Side-chain replacements in a minibinder against a Panacea domain-containing protein

The binder covers a surface of a Methanobrevibacter Panacea domain-containing protein where exposed aromatic and aliphatic side chains lie among charged ones, on short helices and their adjoining loops. All structures and effects on binding described here are inferred by computation, not observed in experiments.

Target sequence: MNFDKEKFKNVLHYIISECGFKENVEKRVMFNLLYFADFNFFELYESALTNESYRKVPGGPEPIHFDLAIKELKNEEKIEITTKRLSLGRVIYNYISLKEPSSEISKEELSLIDDVILQLSDMDFSQIREYSHGDMPLKAAENGEIIDYGFVFYRNPEYVKREYDDSDGVKIA

Starting binder, 79 residues: MRYNRDFVFEKIIKKLEERLGSAEAQIDEAGGDGSSDEESEELEAKYDELKDLAEELEENYERRRRRKRRKKKEKKEKR

The binder initially meets this surface mainly through two helices. Each step is compared with the reference, the best design up to that point. All replacements are in the binder.

Step 1. V8L lengthens a first-helix side chain resting on target G150, and R67E reverses a second-helix charge that grazes target Y164. The pair is expected to enhance affinity and is carried forward. L8 still rests on G150, E67 has no lasting contact, and binder L53 gains packing on target M136. Leucine may better fill the space beside the glycine, though the two effects cannot be separated.

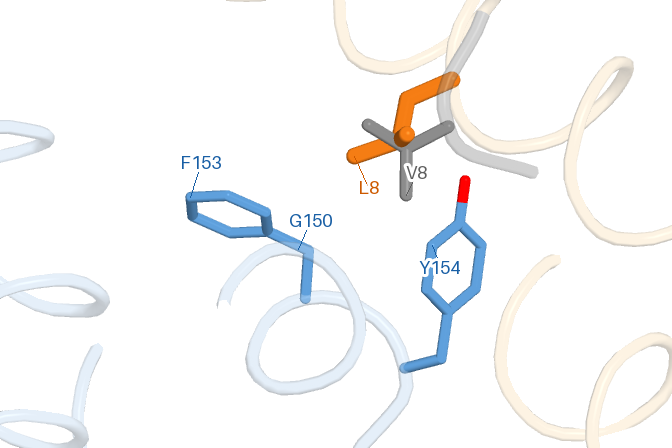
V8L near target G150, F153 and Y154, with the old side chain gray, the new one orange and target residues blue. Only one of the repeated predictions is pictured each time, with dashes for its possible hydrogen bonds; only those that persist from model to model count as bonds in the text.

Step 2. Y3N removes a ring in the N-terminal loop that packs on target F42. N60A removes a second-helix amide that lies against target Y154 and hydrogen-bonds to its backbone and to target N156. This design underperforms in silico and is dropped. It has no reliable pose, so the loss of nonpolar packing and hydrogen bonds is only a plausible cause.

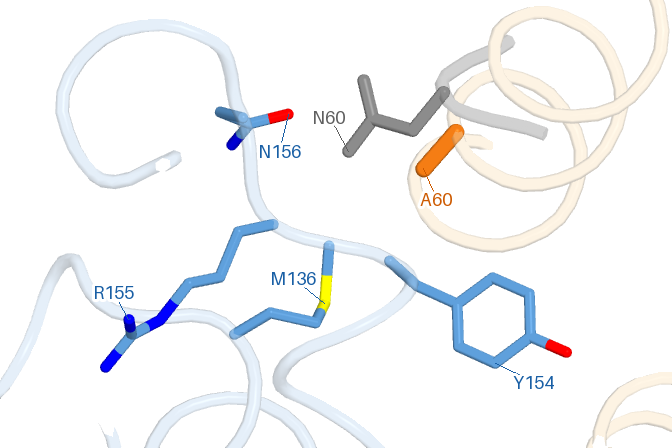
N60A beside target Y154, R155 and N156.

Step 3. R2E alters a loop residue with no lasting contact, I12V shortens a first-helix side chain lying on target F151 and Y154, and N60Q extends the amide bonded to Y154 and N156. Predicted binding is far worse, and the reference stands. The binder cannot be placed with confidence. A longer amide might fit asparagine's site poorly, but any of the three could contribute.

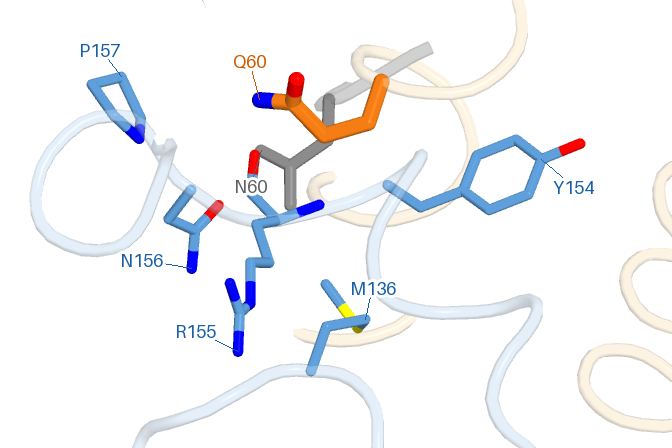
N60Q near target M136, Y154 and N156.

Step 4. L8Y puts a large ring where leucine meets target G150, while L57E puts an acid where a second-helix leucine touches target M136, F151 and Y154. Together they are predicted to destabilize the complex greatly, and neither is kept. No dependable pose emerges. Burying a carboxylate among nonpolar groups is usually costly, and the tyrosine may add crowding.

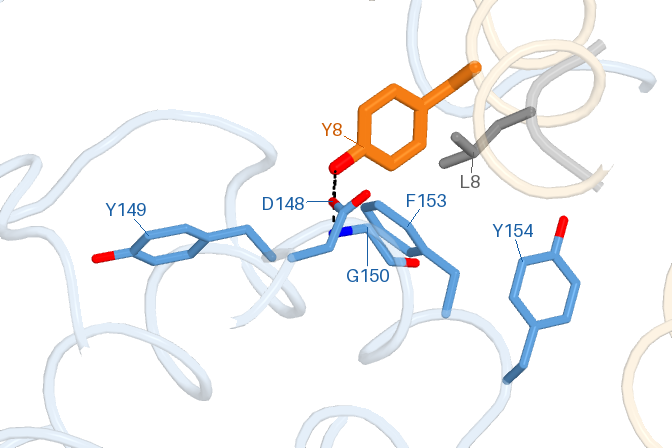
L8Y near target G150, F153 and Y154.

Step 5. R64T and K68L replace two second-helix residues that pack on target Y164. R64 also lies on target F153, forms a salt bridge with target E43 and hydrogen-bonds to the backbone of target F153 and R162. The changes are expected to reduce affinity and are discarded. The new pose is uncertain, but threonine is probably too short to reproduce arginine's network.

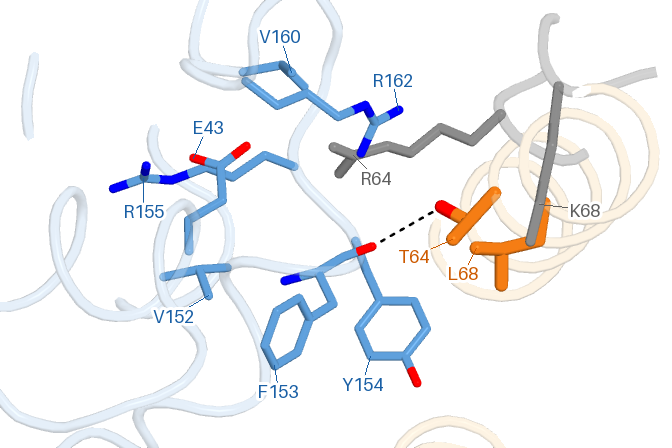
R64T and K68L, with target E43, F153 and R162.

Step 6. R5F replaces a first-helix arginine that pairs with target E46, packs on target F153, makes a backbone hydrogen bond to target Y154 and sits near the like charge of target R162. This single change is predicted to stabilize the complex, giving a new reference. F5 keeps the backbone bond and packs on Y154. Aromatic packing and relief of repulsion apparently outweigh losing both the salt bridge and binder R64's hydrogen bond to F153.

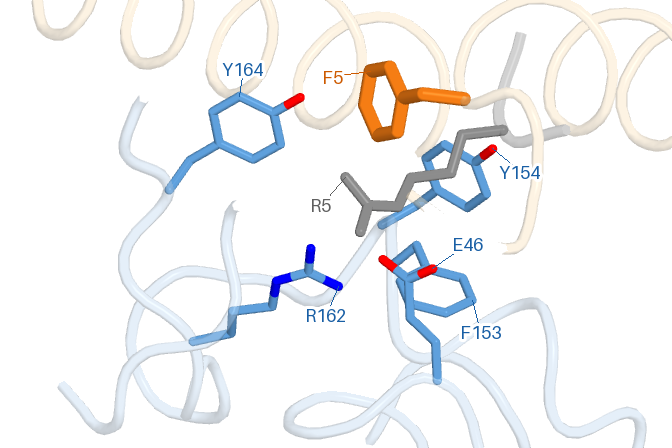
R5F among target E46, F153, Y154 and R162.

Step 7. F5L removes the ring on target Y154, L53M alters a second-helix contact with target K139 and A140, and N60G deletes the amide bonded to Y154 and target N156. The variant underperforms by a wide margin in silico and is set aside. Without a trustworthy pose the cause is unclear, although weakening two contacts with Y154 at once may matter.

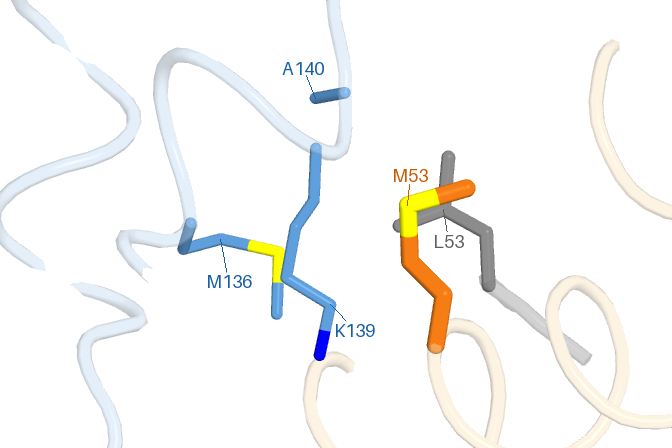
L53M beside target M136, K139 and A140.

Step 8. I12G removes the side chain lying on target F151 and Y154. K71A shortens a second-helix lysine that runs along target E163, Y164 and D165 and pairs with E163. The design is predicted to bind better and becomes the reference. G12 only brushes F151, A71 still touches Y164 and D165, and binder R64 gains packing on target V160. These contacts do not readily explain the gain, but they suggest that bulk at position 12 is dispensable.

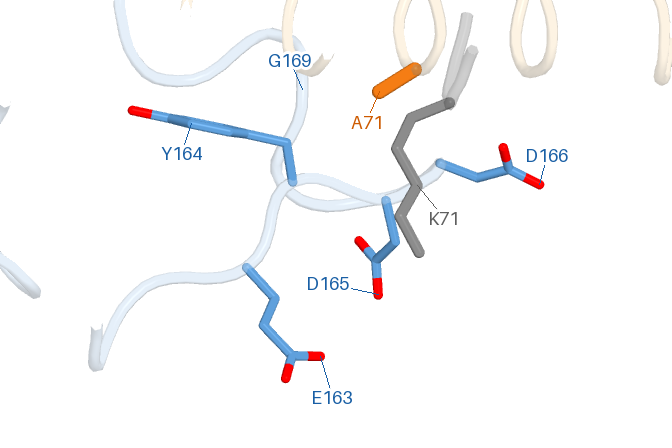
K71A next to target E163, Y164 and D165.

Step 9. R69K exchanges a second-helix residue with no lasting contact, and K75E reverses the charge of one touching target D166. Predicted affinity is essentially unchanged, so the reference is retained. Neither new residue engages the target steadily, suggesting that the contact at position 75 contributes little.

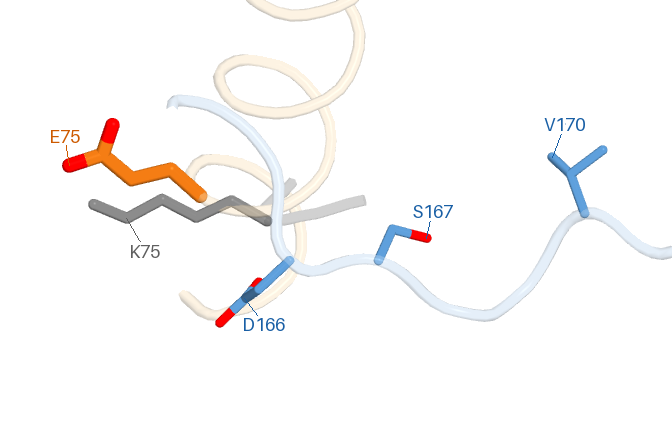
K75E near target D166 and S167.

Step 10. L53I rebranches the side chain on target M136 and K139, N60G removes the amide bonded to target Y154 and N156, and K78R replaces a C-terminal lysine paired with target D166. The variant performs about as well as the reference in silico and is not adopted. I53 keeps only K139, G60 skims target F153 and Y154, and R78 disengages. The pose shifts: binder L8 trades F153 for target G150 and F151, and binder R64 pairs with target E46, while binder R19 loses its hydrogen bond to target A140 and binder E56 leaves M136. The new contacts may offset the losses, so N60 is not indispensable in every setting.

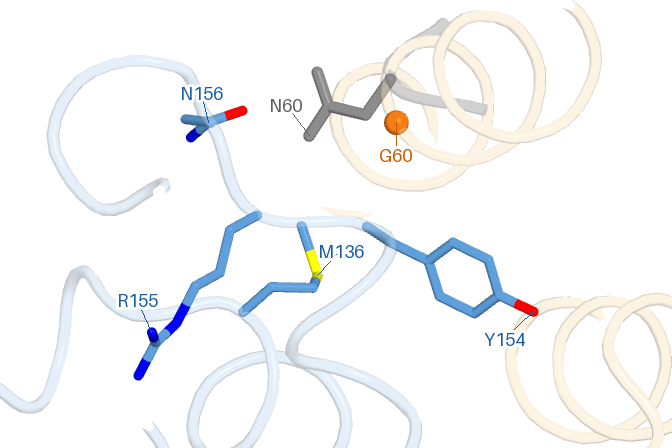
N60G beside target Y154, R155 and N156.

Step 11. I13D introduces an acid at a first-helix position with no lasting target contact. R19Y replaces an arginine on that helix which hydrogen-bonds to the backbone of target A140 and forms a salt bridge with target E142. A large reduction in affinity is expected, and both are rejected. Y19 merely packs on E142, D13 stays unengaged, and binder F5 loses its contacts with target Y154. Losing arginine's polar bonds is a likely cause, though aspartate could also unsettle the helix.

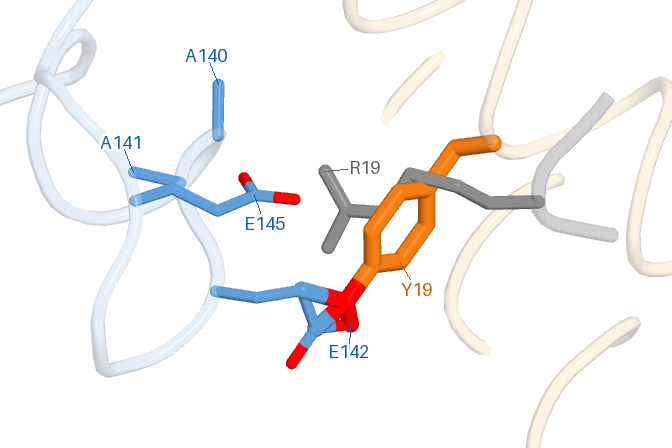
R19Y near target A140, E142 and E145.

Step 12. Y3M replaces the loop tyrosine, now resting on target E46. E74K reverses a second-helix charge with no lasting contact, and K78R alters the partner of target D166. The combination is predicted to bind worse and is not kept. M3 only grazes E46, K74 remains free, and R78 preserves the salt bridge. Thinner packing at position 3 may contribute in this setting, but no replacement is tested alone.

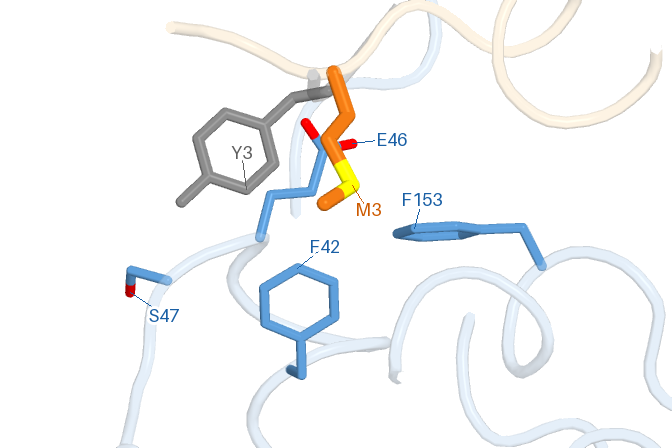
Y3M near target F42, E46 and F153.

Step 13. M1S changes the first residue, which has no lasting contact, and L53I changes the leucine on target M136 and K139. The pair outperforms the reference in silico and replaces it. S1 lightly touches target E46, and I53 retains only K139. The contacts offer no clear explanation.

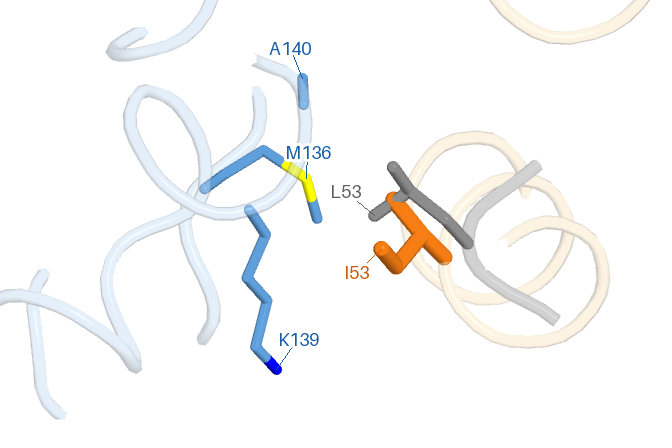
L53I beside target M136, K139 and A140.

Step 14. R2K replaces a loop arginine that brushes target M1, Y3M replaces the ring now on target F42 and E46, and K68R alters a contact with target Y164. The set is predicted to stabilize the complex and is carried forward. K2 skims target E46 and S47, R68 stays on Y164, and M3 adds target F153 to the tyrosine's contacts. Flexible methionine may bridge the two phenylalanines, but the contrast with step 12 suggests that any benefit depends on the accompanying residues.

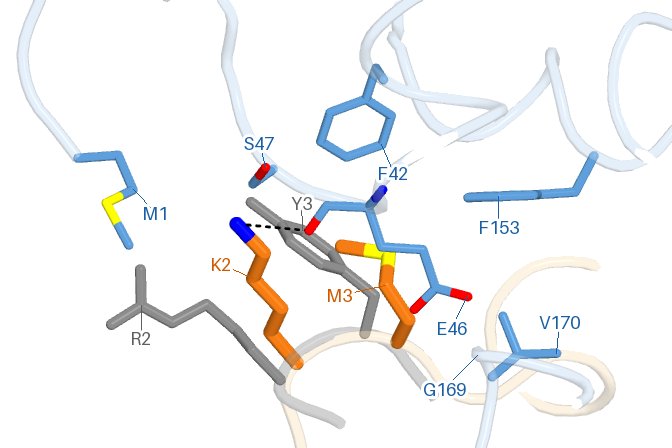
Y3M and R2K near target F42, E46, S47 and F153.

Step 15. R19Y again replaces the arginine bonded to target A140 and E142, this time with S35E at a loop position lacking steady contact. The design is predicted to bind much worse, leaving the reference in place. Y19 packs on E142 and hydrogen-bonds to target E145 but loses both original polar bonds, while E35 makes no lasting contact. Two large losses with different partner replacements implicate R19Y, without strictly isolating it.

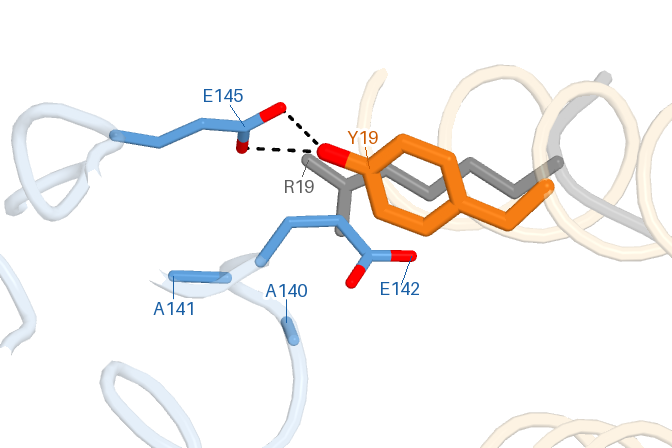
R19Y with target A140, E142 and E145.

The best design is that of step 14, carrying M1S, R2K, Y3M, R5F, V8L, I12G, L53I, R67E, K68R and K71A. It is predicted to bind far better than the starting binder, with a confidently modelled interface.

Final binder: SKMNFDFLFEKGIKKLEERLGSAEAQIDEAGGDGSSDEESEELEAKYDELKDIAEELEENYERRRRERRRAKKEKKEKR

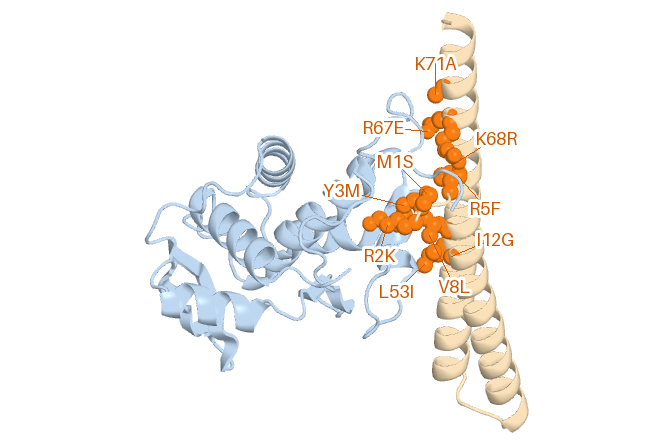
The final complex, with the target pale blue, the binder pale orange and side chains that differ from the start as orange spheres.

The predictions favor nonpolar cover over target F151, F153 and Y154, supplied by binder F5, L8, F9, L57 and Y61, with M3 reaching target F42. Only phenylalanine at position 5 is supported by a lone replacement. Around this core, they favor keeping polar partners: binder R19 for target A140 and E142, R64 for the backbone of target R162, and probably N60 for Y154 and N156. Binder K15 and E56 pair with target E145 and K139, though neither is varied. Large side chains appear unnecessary at binder positions 12 and 71. The models argue against arginine at 5 and tyrosine at 19 and, less certainly, against tyrosine at 8 combined with an acid at 57, or shortening 64 and 68 together.